The target is the bacterial protein-export chaperone SecB: MKFKEFALLKLNFDLNDDFKVEDTDTNIEMTPEITMSHQFIEEKKQLVVVLGLRQLTGNIPYRFEIKAGSLFQFANIPEENILKQLATINCPAIIFPYVRETIADLTRRAGFPPLHLDPINFIQLAKEREIQQKKKVGESEKIAE

The starting design is a minibinder of 63 residues: NDDDGEIVYPLKYEIKIPLDPPYIDEKGRKVRHVLQIVKLYLVDKDGNEKFLSENEYDFDYVQ

Predicted starting complex, target first:
Amino acid sequence: MKFKEFALLKLNFDLNDDFKVEDTDTNIEMTPEITMSHQFIEEKKQLVVVLGLRQLTGNIPYRFEIKAGSLFQFANIPEENILKQLATINCPAIIFPYVRETIADLTRRAGFPPLHLDPINFIQLAKEREIQQKKKVGESEKIAE
Amino acid sequence: NDDDGEIVYPLKYEIKIPLDPPYIDEKGRKVRHVLQIVKLYLVDKDGNEKFLSENEYDFDYVQ
């Protein structure tokens, strides 16, 4: 697998003129959402992964939506389970640091303290989702008895 | 069929930024201490939150 291209596919950043930063204590609170999609193009042996980061509402100094996409080239079509792992773990892990730097830079250039996001452990995330899926299967088998 | 469509990842960032009052430094610049507290949770289909991580980012910001 070769990392071929990276692109910012959507970059919206708007100041919220209704938010006031006072010269006393100020508290900014937000809950950004992360979006993901991927597509494998068999005839080109290419995987496209898109990560999004958005905060569209709230009483905050700014609102934003960032989408970043990357193209990954394969020599051979990978097995389905390997492709799923790459699309949901490895490729997002490559893209997300760029998204983190983008929002930090945008907020700084807008005259605010840089917004630093935590890194995401995509391996841990996949393990936690697998645990949730096993609970669903166990509940179904219990009912059959 | 490799297209899953766009989904909202089952994650929740919770970010709080208590800003200290500004002060004037030795060079006459207006400075704030910034403490940024970032929490990350896994969110299940029922809306229950499982704590994954917390980090603090502590730095000076020149206005």

The site follows an exposed strand edge of SecB, from Thr26 to Met36, with which the binder's first strand and the loop before it pair backbone to backbone. Beside this edge lies a hydrophobic surface that includes target Ile34, Phe96, Leu117, Ile120 and Leu125. The binder's third and fourth strands cover the target loop from Gly111 to Asp118. Every structure and binding effect described here is predicted by computation, and none is measured.

The first candidate changes lysine 16 to arginine in the binder's first strand, where the lysine rests against target Glu29. Its affinity probably stays level with that of the parent sequence, meaning the best design so far, and the mutation is set aside. The arginine only grazes target Asp25, Thr26 and Asn27, so it seems to preserve the charge without finding a firm partner.

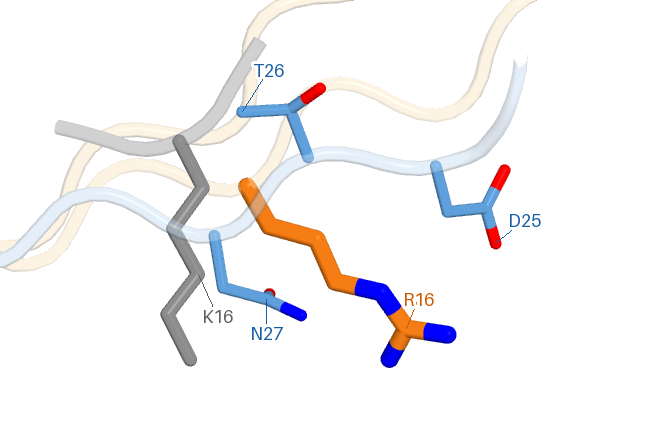
Lysine 16 to arginine near target Asp25, Thr26 and Asn27, with the old binder laid onto the new pose, the old side chain in gray, the new in orange and target residues in blue. In every panel, a dashed line is a polar contact in that particular model; a bond that most other predictions lack is treated as absent in the text.

The next candidate combines arginine 32 to alanine with aspartate 44 to glutamate, both in the third strand. The arginine hydrogen-bonds to the backbone of target Glu22, while the aspartate skims target Gln132. Should the pair be adopted, the target is expected to be held about equally tightly, so the parent sequence stands. Binder Ala32 has no lasting contact, and Glu44 only brushes target Gln132 and Lys136. The arginine's bond appears dispensable, although opposing effects could cancel.

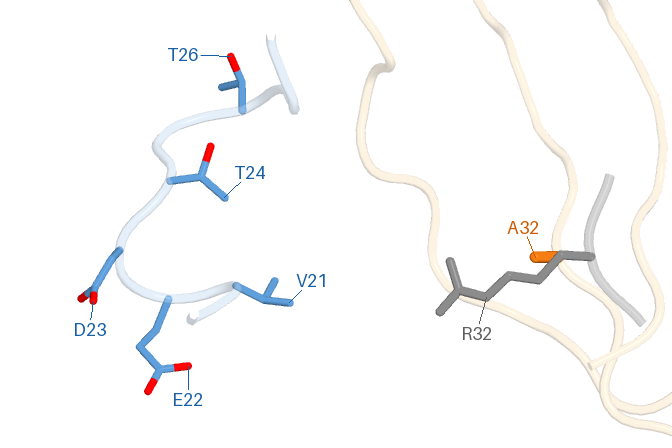
Arginine 32 to alanine, beside target Glu22, Asp23 and Thr24.

Isoleucine 7 to tyrosine alters a residue in the binder's opening loop whose backbone pairs with target Met36. In predicted binding, this candidate is improved, and it becomes the parent sequence. The tyrosine keeps the pairing and also lies against Met36, while binder Leu42 and Val43 gain contact with target Arg129. A broad aromatic ring plausibly covers the methionine better than a branched aliphatic side chain does.

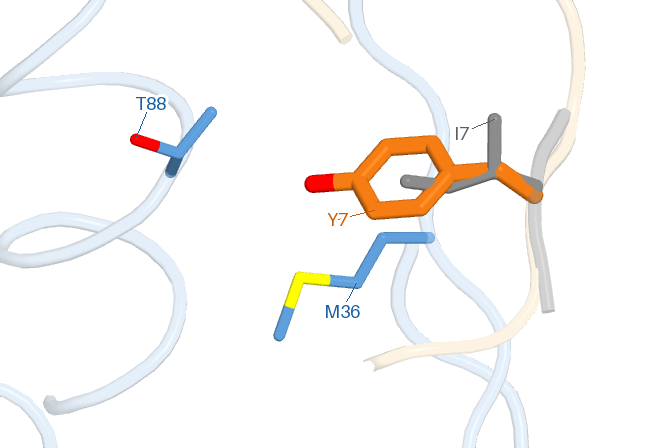
Isoleucine 7 to tyrosine, with target Met36 and Thr88.

Lysine 16 to arginine is then combined with tyrosine 57 to tryptophan in the fourth strand. The lysine touches target Glu29, and the tyrosine target His116. This candidate's affinity probably rises above that of the parent sequence, and both mutations are carried forward. The arginine stays against Glu29, while the tryptophan lies on His116 and hydrogen-bonds to target Asp118, as the tyrosine does in the starting design. Because the arginine alone made little difference earlier, the larger ring is the likelier contributor, though it is not tested separately.

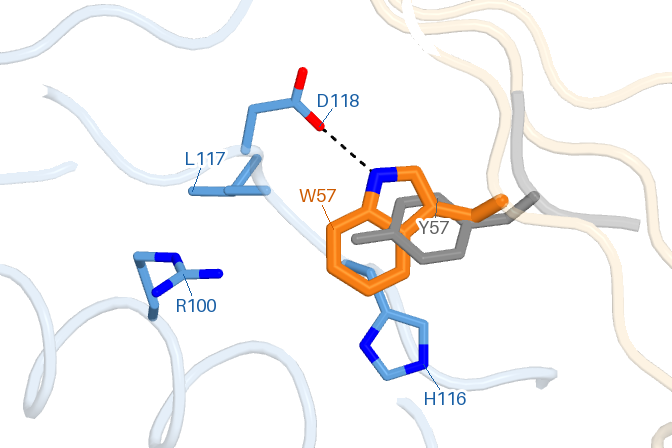
Tyrosine 57 to tryptophan, among target Arg100, His116, Leu117 and Asp118.

Aspartate 3 to glutamate and tyrosine 9 to tryptophan both fall in the opening loop. The aspartate makes a backbone hydrogen bond to target His38 and a salt bridge with target Lys84. The tyrosine pairs with target Ile34 and nestles among Ile34, Met36, Phe122, Leu125 and Arg129. Should these mutations be adopted, the target is predicted to be held more weakly, and neither is kept. The glutamate has no stable partner, and the tryptophan trades target Phe122 and Arg129 for Thr88. Either the lost salt bridge or a poorer fit of the bulkier ring could be responsible.

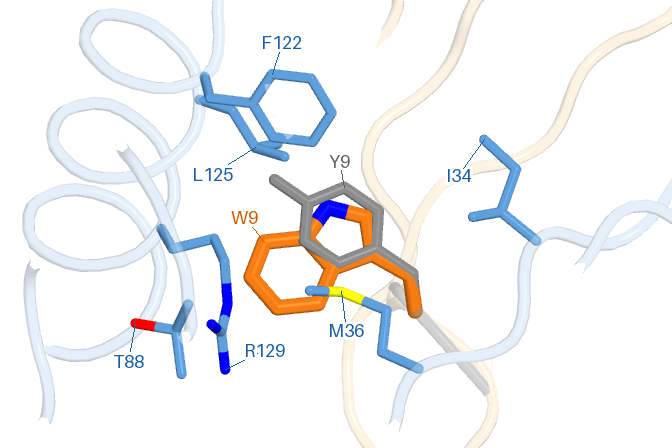
Tyrosine 9 to tryptophan, with target Ile34, Met36, Thr88, Phe122, Leu125 and Arg129.

Tyrosine 7 to isoleucine restores the original residue where the ring meets target Met36. Modelled binding is impaired, so the tyrosine stays. The isoleucine still pairs with and touches Met36, and reaches target Arg129, but the binder shifts, separating its Glu6 from target Lys67 and its Tyr9 from target Phe122. The tyrosine's advantage may therefore lie in how well it fits the methionine, since contact alone is available to either residue.

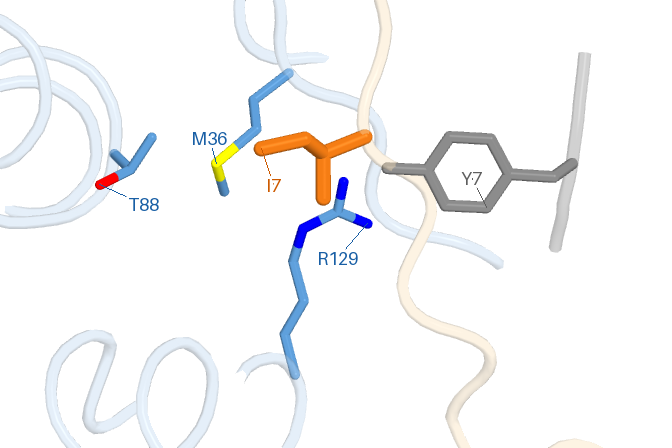
Tyrosine 7 to isoleucine near target Met36, Thr88 and Arg129, with the old binder laid onto the new pose.

Proline 10 to alanine changes the residue just before the first strand, which leans on target Arg129. The candidate's affinity probably sinks below that of the parent sequence, and it is discarded. The alanine scarcely reaches target Ile34, and the backbone pairing slips: binder Tyr9 replaces Tyr7 opposite target Met36, and binder Leu11 pairs with target Ile34. The rigid proline may help hold this stretch in register.

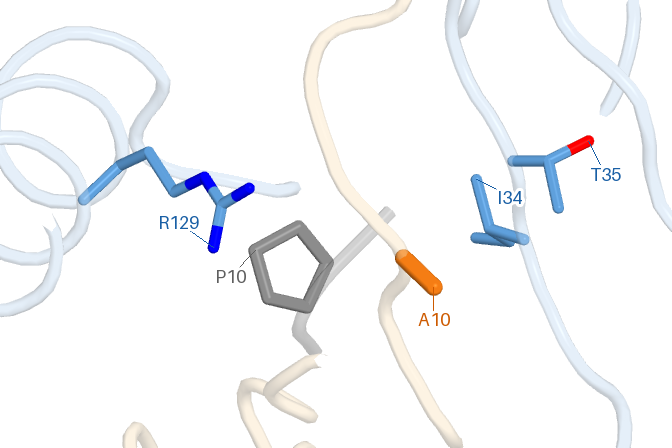
Proline 10 to alanine, beside target Ile34, Thr35 and Arg129.

In the third strand, glutamine 36 to isoleucine replaces a side chain that touches target His116 and hydrogen-bonds to its backbone. Should it be adopted, the target is expected to be held far more weakly, so the glutamine remains. The isoleucine meets target Pro113 instead, and binder Val38 and Asn55 lose their hold on target Asp118. A hydrocarbon side chain cannot satisfy an exposed backbone polar group, which likely unsettles the fit along this loop.

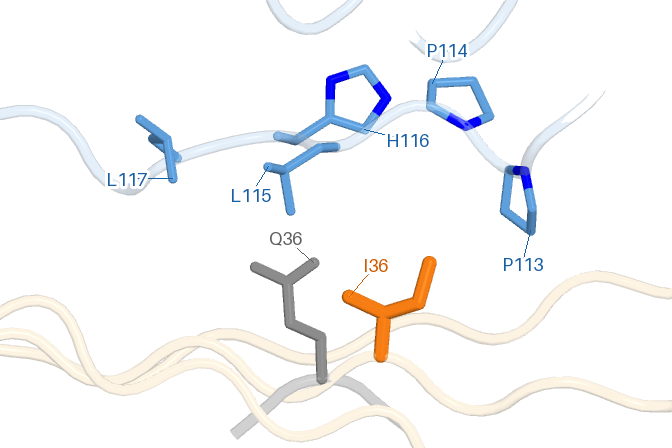
Glutamine 36 to isoleucine, along the target loop from Pro113 to Leu117.

Isoleucine 15 to methionine concerns a first-strand residue that pairs with target Met30 and sits among Met30, Pro32 and Leu115. In computed binding, the candidate is impaired and is dropped. The methionine retains all these contacts and adds target Leu117, so the contacts do not explain the result. Possibly the stiffer, beta-branched isoleucine supports the strand better.

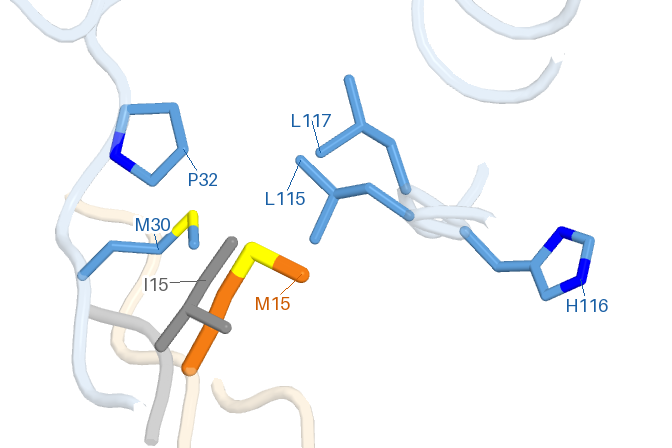
Isoleucine 15 to methionine, among target Met30, Pro32, Leu115 and Leu117.

Another candidate joins tyrosine 7 to isoleucine with proline 18 to leucine. The tyrosine lies on target Met36, while the proline, in the first strand, hardly reaches target Thr26 and Asn27. Affinity probably stays level with that of the parent sequence, which is retained. The isoleucine keeps the Met36 contacts, the leucine settles against Asn27, and binder Arg16 bonds to target Asn27 and Glu29. Since the isoleucine alone is unfavorable, the leucine may be offsetting its cost.

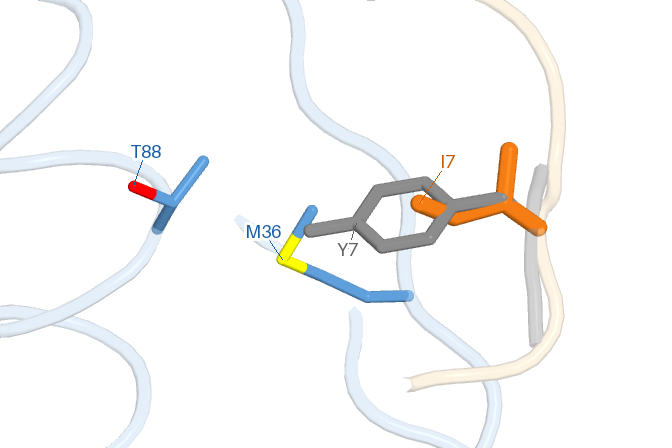
Tyrosine 7 to isoleucine, shown with target Met36 and Thr88.

Tyrosine 7 to isoleucine, at the same contact with target Met36, is next paired with lysine 30 to glutamate. This third-strand lysine forms a salt bridge with target Asp23. Should both be adopted, the target is predicted to be held more weakly, and they are set aside. The isoleucine touches target Met36 and Arg129, the glutamate finds no steady partner, and the binder shifts. An acid should suit Asp23 poorly, but the isoleucine alone gives a similar decline, leaving the cost of the charge reversal unclear.

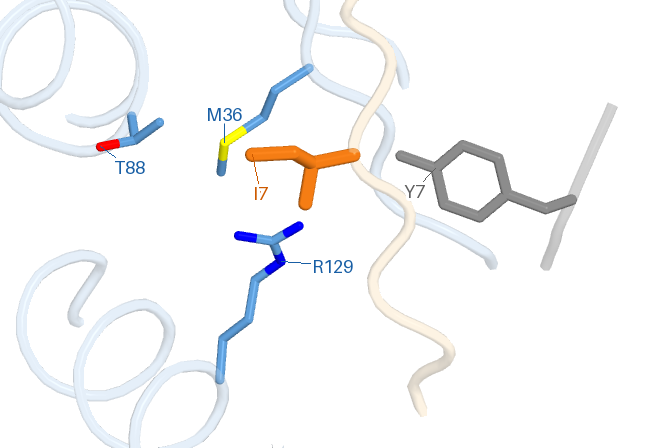
Tyrosine 7 to isoleucine beside target Met36, Thr88 and Arg129, with the old binder superimposed on the new pose.

Glutamate 6 to lysine reverses a charge in the opening loop, where the glutamate rests on target Thr35 and forms a salt bridge with target Lys67. Predicted binding is severely impaired, and the glutamate is kept. The lysine makes no lasting contact, and neighboring binder Tyr7 loses its backbone pairing with target Met36. Repulsion from target Lys67 and nearby Arg54 plausibly loosens this end of the interface.

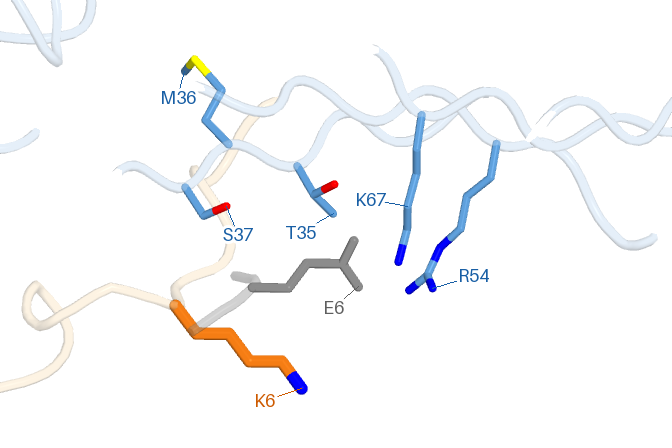
Glutamate 6 to lysine, with target Thr35, Arg54 and Lys67.

Tyrosine 7 to isoleucine now accompanies proline 21 to isoleucine. The tyrosine adjoins target Met36, and the proline, in the loop after the first strand, fits against target Thr24 and Asp25. This candidate's affinity probably sinks far below that of the parent sequence, and neither mutation is retained. Binder Ile7 loses the pairing with target Met36, binder Ile21 keeps only target Thr24, and binder Tyr9 no longer lies against target Ile34 and Phe122. The decline exceeds that from position 7 alone, suggesting that the proline's constraint on the loop matters.

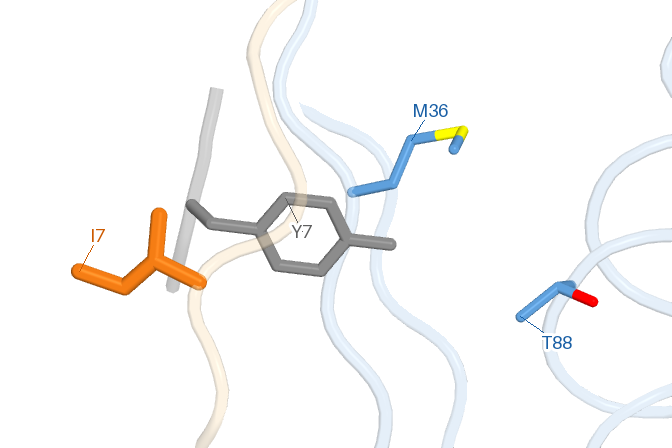
Tyrosine 7 to isoleucine, next to target Met36 and Thr88.

Proline 18 to leucine is then made alone, at the glancing contact with target Thr26 and Asn27. With this mutation adopted, the target is expected to be held more tightly, and the candidate becomes the parent sequence. The leucine lies against Asn27, while binder Arg16 gains a hydrogen bond to that residue and a salt bridge with target Glu29. Binder Arg32 also bonds to the backbone of target Thr24. Proline fits poorly in a regular strand, so leucine may both supply a longer side chain and align its neighbors.

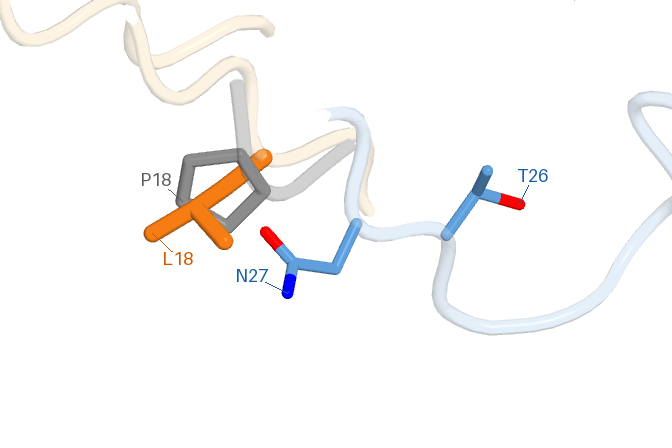
Proline 18 to leucine, beside target Thr26 and Asn27.

Proline 21 to glutamine places a polar side chain at the loop's contact with target Thr24 and Asp25. In modelled binding, the candidate is greatly impaired and is discarded. The glutamine merely brushes Thr24. Farther away, binder Glu6 loses its salt bridge and the side chain of binder Tyr9 leaves target Ile34 and Phe122. With both a hydrophobic and a polar replacement faring poorly, the likely requirement is proline's backbone geometry.

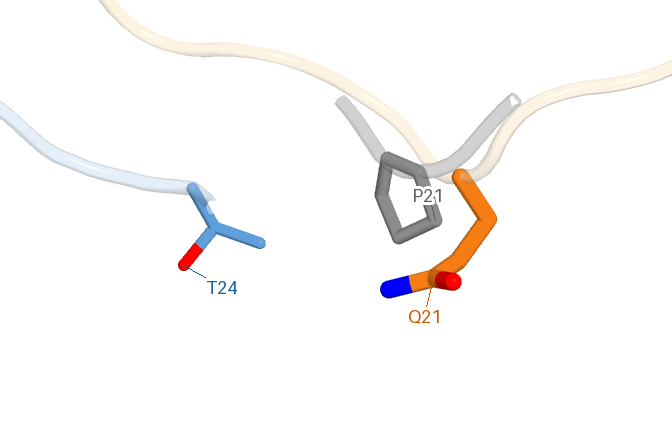
Proline 21 to glutamine near target Thr24, with the old binder laid onto the new pose.

Glutamate 14 to arginine, in the first strand, comes with valine 43 to tyrosine in the third. The glutamate grazes target Met30 and Thr31, and the valine has no regular target contact. The candidate's affinity probably falls below that of the parent sequence, which stands. Neither new side chain gains a partner, while binder Gln36 rearranges on the target loop and binder Asp46 loses a salt bridge with target Lys136. The contacts at the mutated positions offer no explanation.

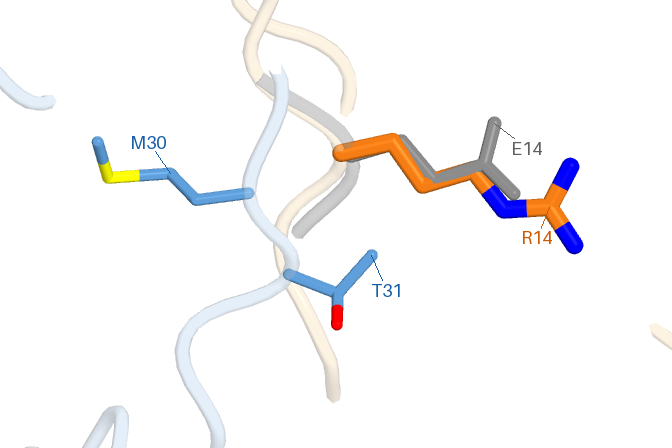
Glutamate 14 to arginine, with target Met30 and Thr31.

Glutamate 14 to arginine is also examined alone, from the same light contact with target Met30 and Thr31. Should it be adopted, the target is predicted to be held far more weakly, so the glutamate stays. The arginine forms a salt bridge with target Glu29, but the binder shifts, losing the salt bridge of its Glu6 and part of the packing of its Tyr9. The new attraction may favor a poorer pose, although this cannot explain the milder decline alongside tyrosine 43, where the bridge is absent.

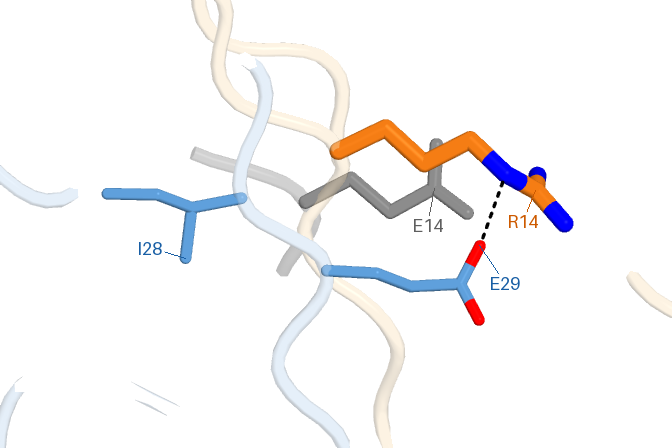
Glutamate 14 to arginine near target Ile28 and Glu29, with the old binder superimposed on the new pose.

The best design overall carries isoleucine 7 to tyrosine, lysine 16 to arginine, proline 18 to leucine and tyrosine 57 to tryptophan. It is predicted to bind far better than the starting design, with a confidently modelled interface.

Its sequence is: NDDDGEYVYPLKYEIRILLDPPYIDEKGRKVRHVLQIVKLYLVDKDGNEKFLSENEWDFDYVQ

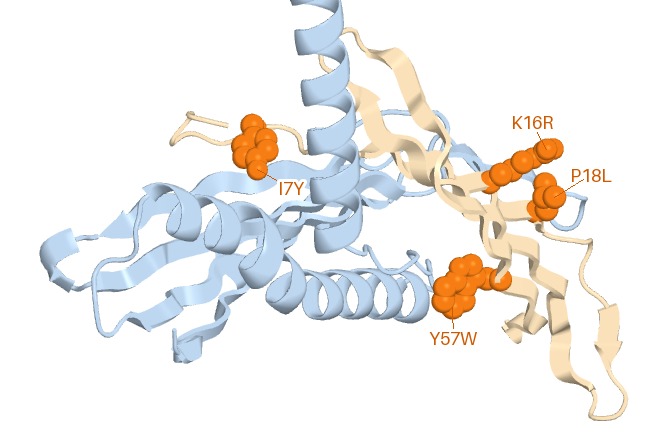
The final complex, with the target in pale blue, the binder in pale orange and the side chains that differ from the start as orange spheres.

The predictions favor a binder whose positions 7, 9, 15, 17 and 19 pair in register with the SecB strand edge. Along it they prefer tyrosine at 7 against target Met36, isoleucine over methionine at 15, and leucine over proline at 18, beside an Arg16 that reaches target Asn27 and Glu29. Binder Tyr9, Leu11 and Tyr13 cover the hydrophobic surface, although the last two are never varied. An acid at 6 suits target Lys67. Over the target loop, the favored arrangement has a hydrogen-bonding glutamine at 36 and probably tryptophan at 57, with binder Phe59 and Tyr61 against target Pro113.

The predictions disfavor replacing the binder's loop prolines at 10 and 21, placing a positive charge at 6 or 14, or putting a branched hydrophobic residue at 36. Less certainly, they also disfavor enlarging Tyr9. A new local contact appears to be worth little on this target if it disturbs the alignment of the rest of the interface.